# Fitting a minibinder to a Rhodobacterales methyltransferase

How can a small helical protein cover exposed aromatic and aliphatic side chains while satisfying the charges and backbone groups beside them? That is the problem posed by this site on a class I SAM-dependent methyltransferase from Rhodobacterales.

Target: MTAAPHITPFGPEGPELTFPQKVGDVVCAAYERASVIVEYGSGGSTAFGASRAGKTLYSVEGSRDWHGAMEAHFAARPPQADLHLIYEDVGPTADWAWPKGNGKWFRYPDYCFGVWQRPDLKAPDLVLIDGRFRMGCFFATWVSIPRPVTVLFDDYKGRRDRYGLIEEFVPVTAMHGRMAEFALAPVDHLPASALYPLLKAFQEKA

Starting binder: QFPRRARLIKEIIIELVAILKEEEEDDDDDDDDDNGMSDEELLDRVIKKLEDEDPDNSEEAKEKLKFVKKLIQ

Folding the sequences together gives this model.
């Protein structure tokens, strides 16, 4: 059986922002201020950033079908930004790119770290965490950045009992409804107490 | 530069995830941070695994070991 035909998961106008309005306003304002953006989870924010000349945007996506739809969209409507759509294969995915089973568990660190291994990566000033492995994405960002960044972490509030381990190391600087904001600085060394949380983070699909 | 740093950390993470999955298979579903392994014990297991993978003490294994020791205070 040949590969199934592409299914476009969004309408002809492209992917849309799905955040509550106040959260979306924060994301858009942050994107407008930023020069270089790393984005985990492609979608309406990708289209927003891509429509703005002078920006560089690296967008990581785990869903093969969603990534394909994003590529087709920008092939038909070339971005004004320097856009890099990045597919990280984590095995078959369900809604919101949740990996089905753990067949490719060894790829989970690549979802988080892959963008940071790019030789063409410009040092970002904004990271949006809105995909899978959000704890892993946070820690990958923290240990990889060469200069301070703003991190926007969506859906933090609803899972703060789990994600809040981050706050033992880095304080939340603002809450925007469900979204947390961090002012994240580079580190040369981690406290030993961060080791186990960091390692467990790459097993957490959320 | 930071691409190399990220690569080394990722490689170490993969080894450690493999260790944790072996522990999970040998234990029940209560997979939490309190299953009897301290941060120091985990680091010791990482170091031992890296040493075992390179009994001839290759430069790559030395680099990974040096990086792990430097990364953790």
């Amino acid at each position: 059986m040949t590969a199934a035909p592409h299914i476009t998961p969004f309408g002809p106008e492209g992917p849309e922002l799905t955040f509550p309005q106040k959260v979306g306003d924060v994301v858009c304002a942050a994107y407008e201020r930023a020069s270089v953006i790393v984005e985990y989870g492609s979608g309406g924010s990708t289209a927003f950033g891509a429509s703005r000349a002078g920006k560089t945007l690296y967008s990581v996506e785990g869903s093969r079908d969603w990534h394909g739809a994003m590529e087709a969209h920008f092939a038909a409507r070339p971005p004004q930004a320097d856009l890099h759509l990045i597919y990280e294969d984590v095995g078959p995915t369900a809604d919101w790119a949740w990996p089905k089973g753990n067949g490719k568990w060894f790829r989970y660190p690549d979802y988080c770290f892959g963008v940071w291994q790019r030789p063409d990566l410009k040092a970002p000033d904004l990271v949006l965490i809105d995909g899978r492995f959000r704890m892993g994405c946070f820690f990958a960002t923290w240990v990889s950045i060469p200069r301070p960044v703003t991190v926007l972490f969506d859906d933090y509030k609803g899972r703060r009992d789990r994600y809040g381990l981050i706050e033992e190391f880095v304080p939340v600087t603002a809450m925007h409804g469900r979204m947390a904001e961090f002012a994240l600085a580079p580190v040369d060394h981690l406290p030993a107490s961060a080791l186990y949380p960091l390692l467990k983070a790459f097993q957490e699909k959320a | 530069q930071f691409p190399r740093r990220a690569r080394l950390i990722k490689e170490i993470i993969i080894e450690l995830v493999a260790i944790l999955k072996e522990e999970e298979e040998d234990d029940d579903d209560d997979d939490d941070d309190d299953n009897g392994m301290s941060d120091e014990e985990l680091l010791d297991r990482v170091i031992k695994k890296l040493e075992d993978e390179d009994p001839d003490n290759s430069e790559e294994a030395k680099e990974k070991l040096k990086f792990v020791k430097k990364l953790i205070q």

All structures and outcomes here are computed predictions, untested by experiment. Each candidate applies swaps to the working design, the best binder so far, and is compared with it. Residues belong to the binder unless marked as the target's.

## The first helix and its surroundings

Problem: Lys10, in the first helix, forms a salt bridge with target Asp110, while loop residue Asp31 has no steady contact. What does p.Lys10Asp + p.Asp31Met do?

Solution: Predicted affinity decreases sharply, and no reliable binding geometry emerges. Aspartate probably turns attraction to target Asp110 into repulsion.

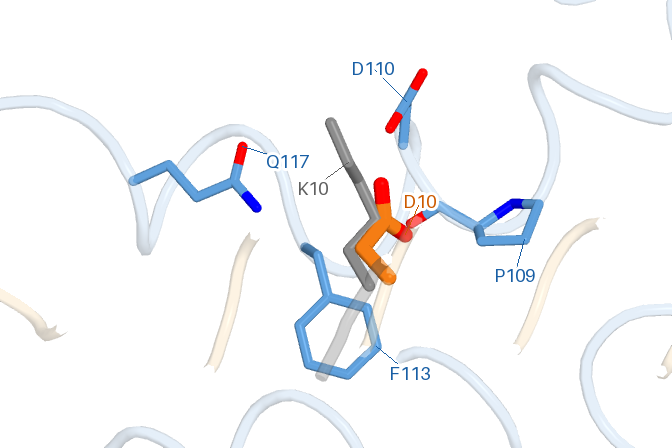
The swap p.Lys10Asp, old side chain gray and new orange, with target Pro109, Asp110, Phe113 and Gln117 in blue. Throughout, dashed lines are the polar contacts of just the one model drawn; the text follows the consensus of the predictions, so the two can differ.

Problem: First-helix Ala18 grazes target Trp105, and loop residue Asp33 grazes target Tyr196. How does p.Ala18Lys + p.Asp33Glu fare?

Solution: It is predicted to be harmless, without gain, and is not kept. Lys18 still grazes the tryptophan and Glu33 has no steady partner, suggesting peripheral positions.

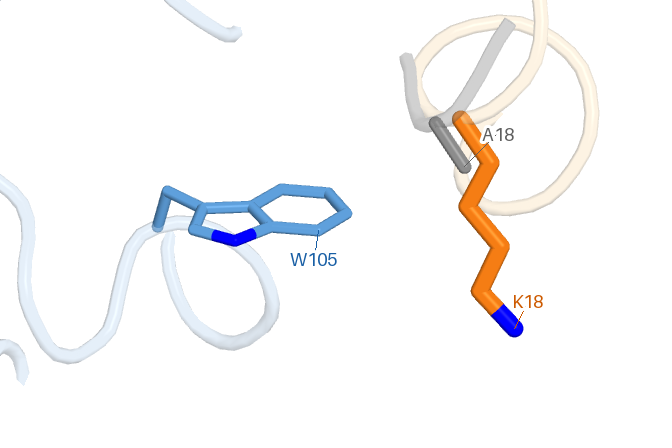
The swap p.Ala18Lys beside target Trp105.

Problem: Early in the first helix, Pro3 rests on target Gln117, and Arg5 hydrogen-bonds to the backbone of target Val143 and Val187. What about p.Pro3Asp + p.Arg5Leu?

Solution: The pair is predicted to be very damaging, leaving the binder's placement uncertain. Leucine's side chain cannot donate hydrogen bonds, a likely contributor.

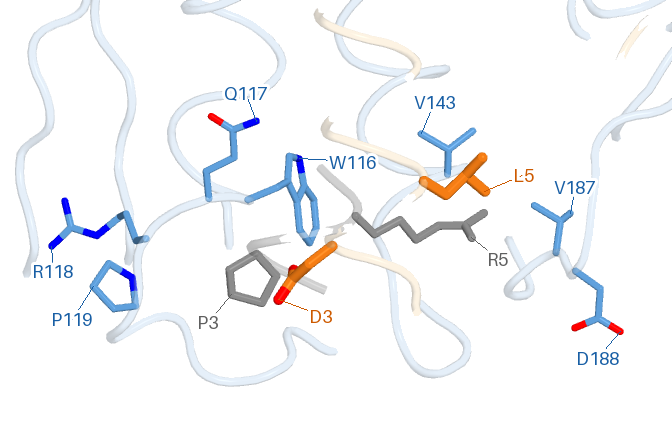
The swaps p.Pro3Asp + p.Arg5Leu with target Gln117, Val143 and Val187.

Problem: Along that helix, Arg7 touches target Gln117 and Leu16 touches target Leu199. What follows from p.Arg7Leu + p.Leu16Lys?

Solution: A much weaker binder is expected, with no dependable modelled complex. Pressing charged lysine against a hydrophobic surface may be costly.

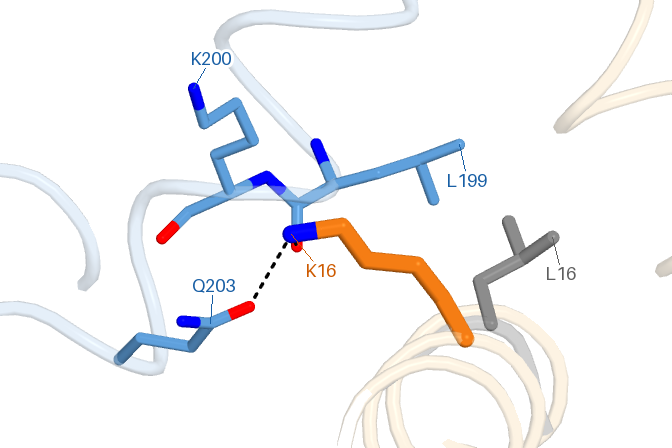
The swap p.Leu16Lys near target Leu199 and Gln203.

Problem: First-helix Ile9 lies against target Phe113 and Val143, and second-helix Asp39 against target Ala192. How does p.Ile9Gln + p.Asp39Leu compare?

Solution: It is expected to hurt, and the new contacts are uncertain. Polar glutamine may suit this nonpolar patch poorly, though either swap could be responsible.

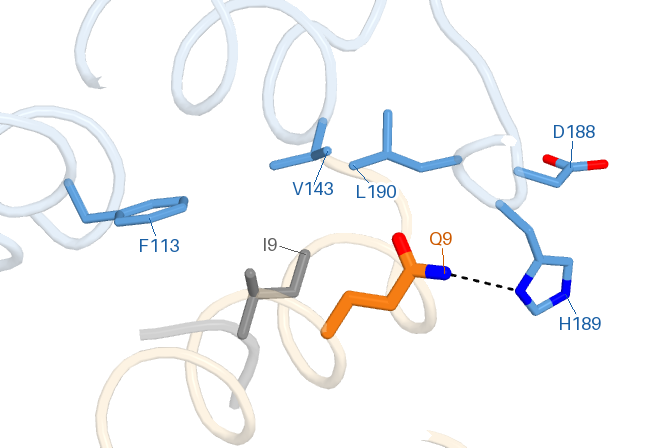
The swap p.Ile9Gln with target Phe113 and Val143.

Problem: Arg5 bonds to the target backbone, while second-helix Leu43 meets target Leu195. What does p.Arg5Glu + p.Leu43Ala change?

Solution: Predicted affinity decreases greatly, and the binder cannot be placed reliably. Plausibly, glutamate fails to satisfy the backbone carbonyls and alanine offers too little hydrophobic surface.

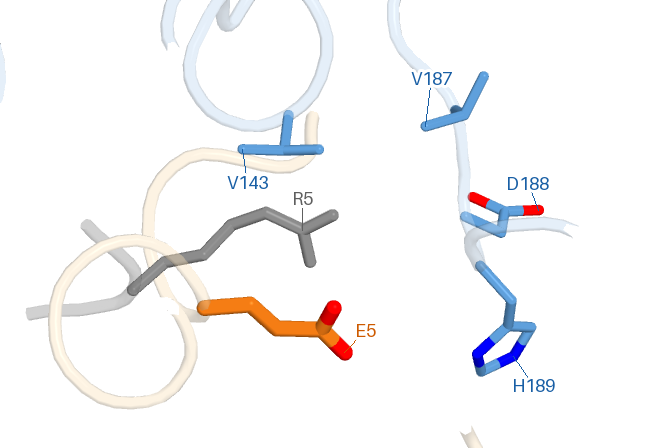
The swap p.Arg5Glu near target Val143 and Val187.

## The first and third helices

Problem: First-helix Val17 touches target Trp105 and Gln203. Third-helix Leu71 touches target Leu190 and shares a backbone hydrogen bond with it. What about p.Val17Gln + p.Leu71Phe?

Solution: This candidate is expected to be a much stronger binder and becomes the working design. Gln17 meets target Trp105 and Pro109, while Phe71 keeps the backbone bond and adds target Val143, Asp188 and His189. The ring probably fills space better, but neither swap is tested alone.

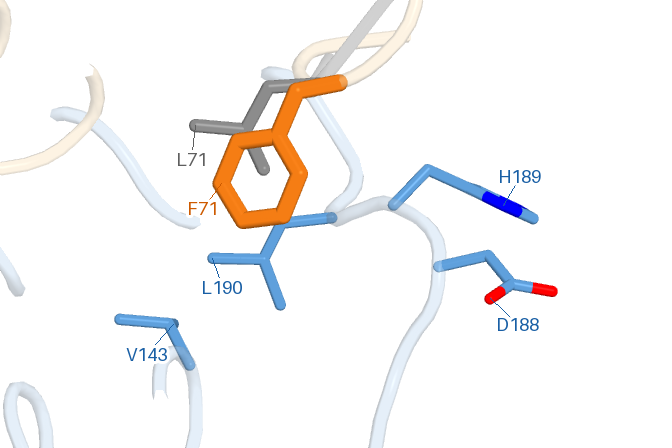
The swap p.Leu71Phe among target Val143, Asp188, His189 and Leu190.

Problem: Ile9 contacts target Phe113 and Val143, and loop residue Asp29 has no lasting partner. How does p.Ile9Ala + p.Asp29Gly fare?

Solution: The pair is predicted to be helpful and is carried forward. Ala9 retains both contacts, Gly29 makes none, and Phe2 and Phe71 gain target Trp116 and Val187, respectively. A small nonpolar residue may let the helix settle closer.

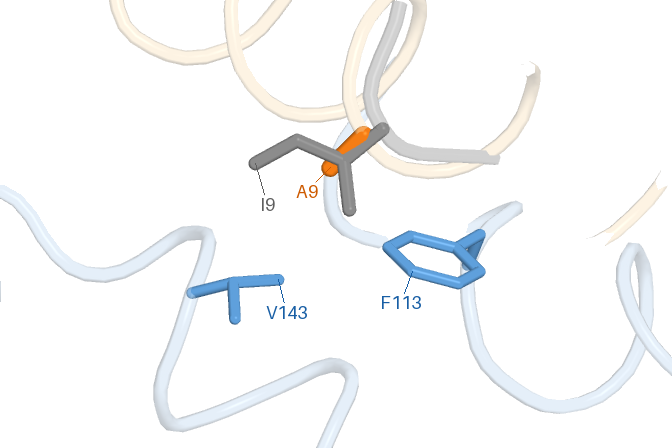
The swap p.Ile9Ala beside target Phe113 and Val143.

Problem: In the first helix, Leu16 covers target Leu198 and Leu199, and Leu20 meets target Leu199 and Gln203. What does p.Leu16Ala + p.Leu20Val do?

Solution: Predicted affinity decreases. Both shorter side chains only brush target Leu199, and Gln17 shifts toward it, leaving target Trp105 and Pro109. This patch seems to need leucine's reach.

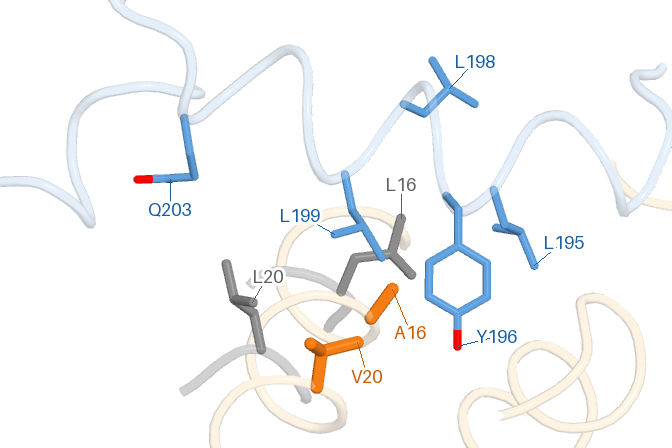
The swaps p.Leu16Ala + p.Leu20Val with target Leu198, Leu199 and Gln203.

## Around the second helix

Problem: Ala18 now lacks a steady contact, while Asp39 touches target Ala192 and Ser193. What follows from p.Ala18Arg + p.Asp39Pro?

Solution: It is predicted to be very harmful. Arg18 finds no partner, Pro39 trades target Ser193 for Leu195 and Tyr196, and Ala9, Ile13 and Leu16 lose some hydrophobic contacts. Proline may shift how the binder sits.

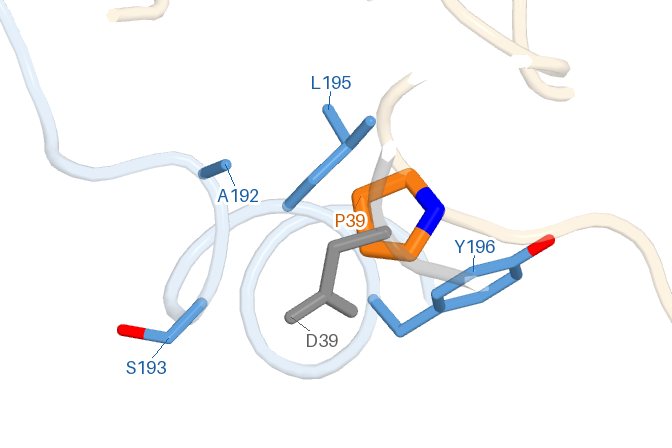
The swap p.Asp39Pro with target Ala192, Ser193, Leu195 and Tyr196.

Problem: The backbone of loop residue Met37 hydrogen-bonds to target Tyr196, near Asp39 on target Ala192 and Ser193. How does p.Met37Leu + p.Asp39Pro compare?

Solution: A weaker binder is expected. Leu37 preserves the bond, but Pro39 moves onto target Leu195 and Tyr196, and the same first-helix contacts vanish, casting suspicion on proline.

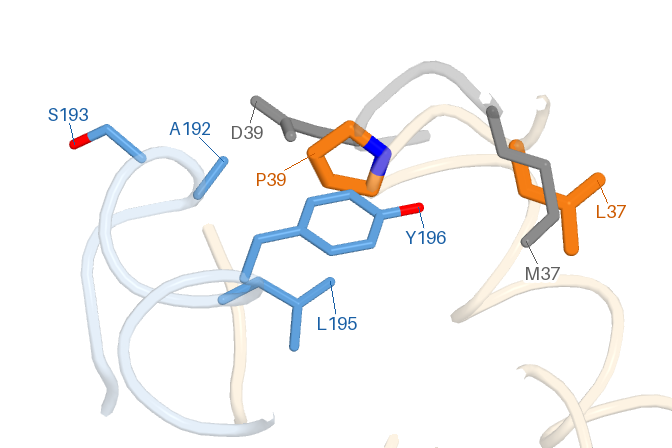
The swaps p.Met37Leu + p.Asp39Pro near target Ala192 and Tyr196.

Problem: Second-helix Leu42 and Leu43 lean on target Leu195, with Leu42 also reaching target Tyr196. What about p.Leu42Val + p.Leu43Pro?

Solution: It is expected to hurt badly. Those contacts persist and Pro43 adds target Ala192, but the first helix loses contacts. Proline, lacking a backbone amide hydrogen, may distort the second helix.

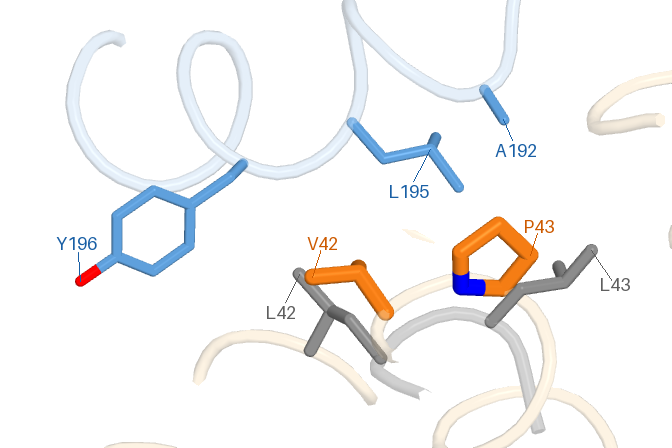
The swaps p.Leu42Val + p.Leu43Pro with target Ala192, Leu195 and Tyr196.

## The chain ends and the helical faces

Problem: First-helix Phe2 touches target Trp116, Leu121 and Pro146. Lys10 pairs with target Asp110 and touches target Pro109, Phe113 and Gln117. What does p.Phe2Tyr + p.Lys10Arg do?

Solution: Predicted affinity decreases. Tyr2 retains only target Pro146, and Arg10 only the salt bridge and target Phe113. Preserving aromaticity and charge apparently does not preserve fit.

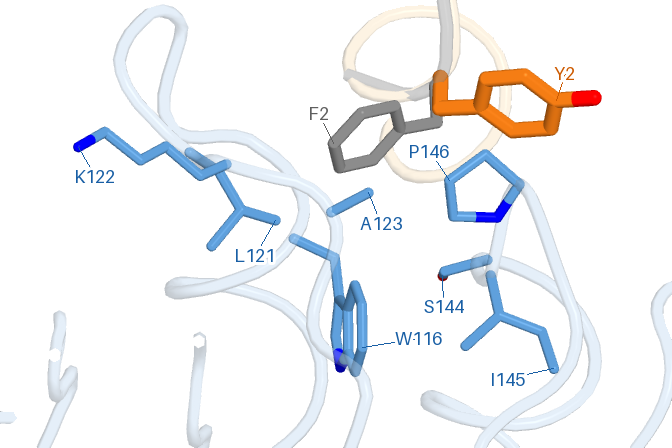
The swap p.Phe2Tyr near target Trp116, Leu121 and Pro146.

Problem: At opposite ends of the first helix, Pro3 meets target Gln117 and Lys21 meets target Trp105. How does p.Pro3Ala + p.Lys21Trp fare?

Solution: The pair is predicted to be damaging. Ala3 holds its contact but Trp21 does not, perhaps because a bulky ring cannot lie where flexible lysine does.

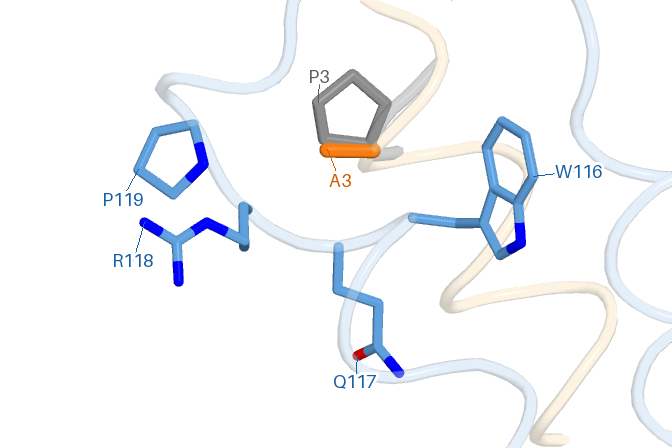
The swap p.Pro3Ala beside target Trp116 and Gln117.

Problem: Phe2 rests on target Trp116, Leu121 and Pro146, and tail residue Ile72 on target Ala192 and Leu195. What follows from p.Phe2Val + p.Ile72Tyr?

Solution: A far weaker binder is expected. Val2 trades target Leu121 for Ser144 and Tyr72 keeps both partners, yet Ala9, Ile13 and Leu16 lose contacts. Tyrosine's bulk may displace the binder.

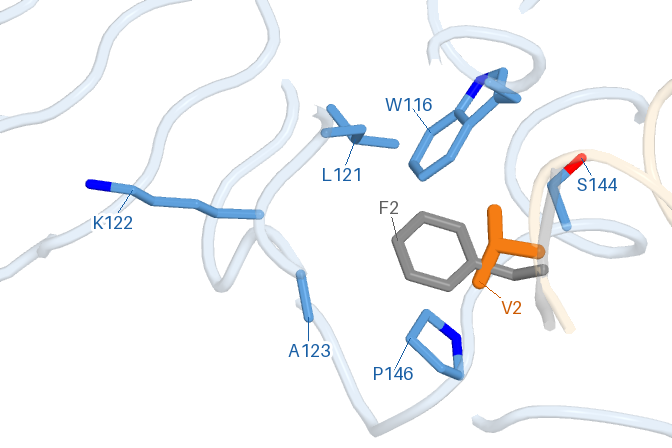
The swap p.Phe2Val with target Trp116, Leu121, Ser144 and Pro146.

Problem: Ile72 touches target Ala192 and Leu195, while Gln73 touches target His189 and pairs backbones with target Leu190. What about p.Ile72Tyr + p.Gln73Tyr?

Solution: Predicted affinity decreases steeply. Tyr72 retains only target Leu195, and the Tyr73 backbone bonds to target His189 instead of Leu190. Large rings probably pull the tail out of register.

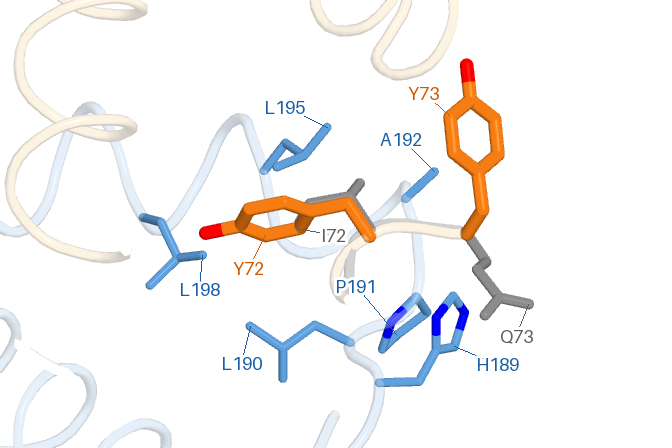
The swaps p.Ile72Tyr + p.Gln73Tyr near target His189, Leu190 and Leu195.

Problem: Pro3 contacts target Gln117, and Asp39 contacts target Ala192 and Ser193. How does p.Pro3Ala + p.Asp39Pro compare?

Solution: It is predicted to be highly damaging. Ala3 keeps its partner, while Pro39 again reaches target Leu195 and Tyr196 as first-helix contacts disappear. The repetition implicates proline without isolating it.

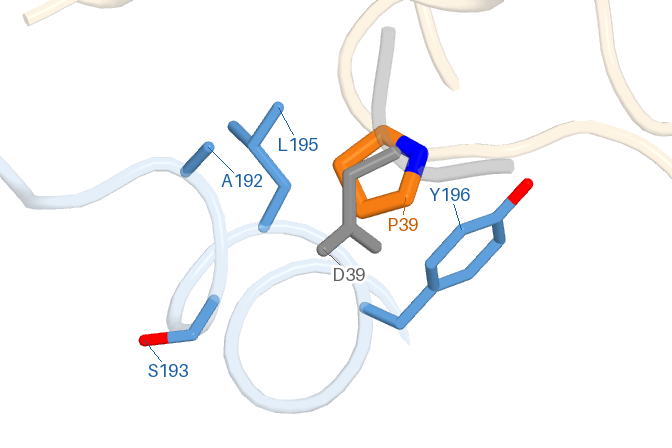
The swap p.Asp39Pro beside target Ala192, Ser193, Leu195 and Tyr196.

Problem: Phe2 meets target Trp116, Leu121 and Pro146. Gln17 touches target Trp105 and Pro109, hydrogen-bonding to the tryptophan's backbone. What does p.Phe2Thr + p.Gln17Phe do?

Solution: The pair is predicted to be advantageous and is kept. Thr2 retains only target Trp116, but Phe17 spans target Trp105, Pro109, Leu199, Phe202 and Gln203. This broader packing probably outweighs the lost contacts and hydrogen bond.

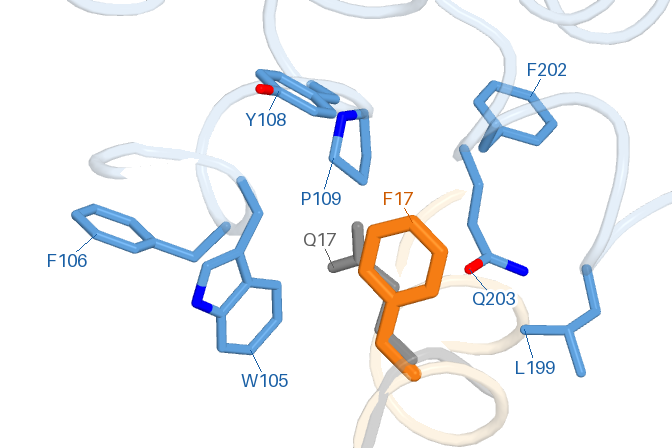
The swap p.Gln17Phe among target Trp105, Pro109, Leu199, Phe202 and Gln203.

## The whole interface

The best design overall carries p.Phe2Thr + p.Ile9Ala + p.Val17Phe + p.Asp29Gly + p.Leu71Phe. Its interface is confidently modelled, and it is expected to be a much stronger binder than the start.

Final binder: QTPRRARLAKEIIIELFAILKEEEEDDDGDDDDDNGMSDEELLDRVIKKLEDEDPDNSEEAKEKLKFVKKFIQ

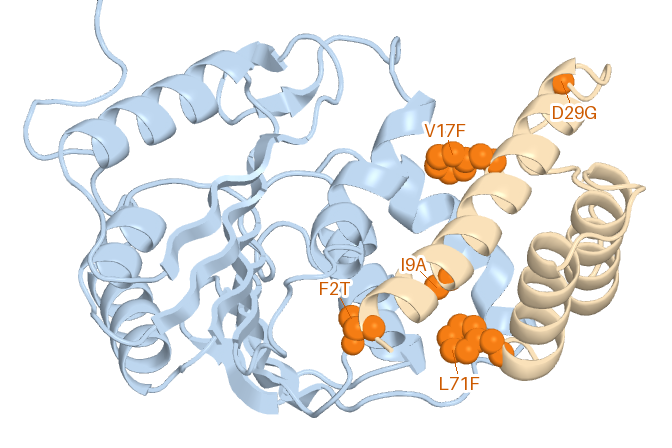
The final complex, with the target pale blue, the binder pale orange and side chains differing from the start as orange spheres.

The predictions favor a hydrophobic first-helix face with graded sizes: alanine at position 9 against target Phe113 and Val143, aliphatic bulk at 13, 16 and 20, and phenylalanine at 17. They also favor phenylalanine at 71 beside target Leu190, and leucines at 42 and 43 over target Leu195. The preferred polar anchors are Arg5 on the target backbone, Lys10 on target Asp110, and backbone pairing of residues 71 and 73 with target Leu190.

Because the swaps come in pairs, individual preferences remain inferences. With that caution, the predictions favor avoiding acids at 5 and 10, charge or shortening at 16, proline at 39 and 43, and tyrosines in the tail.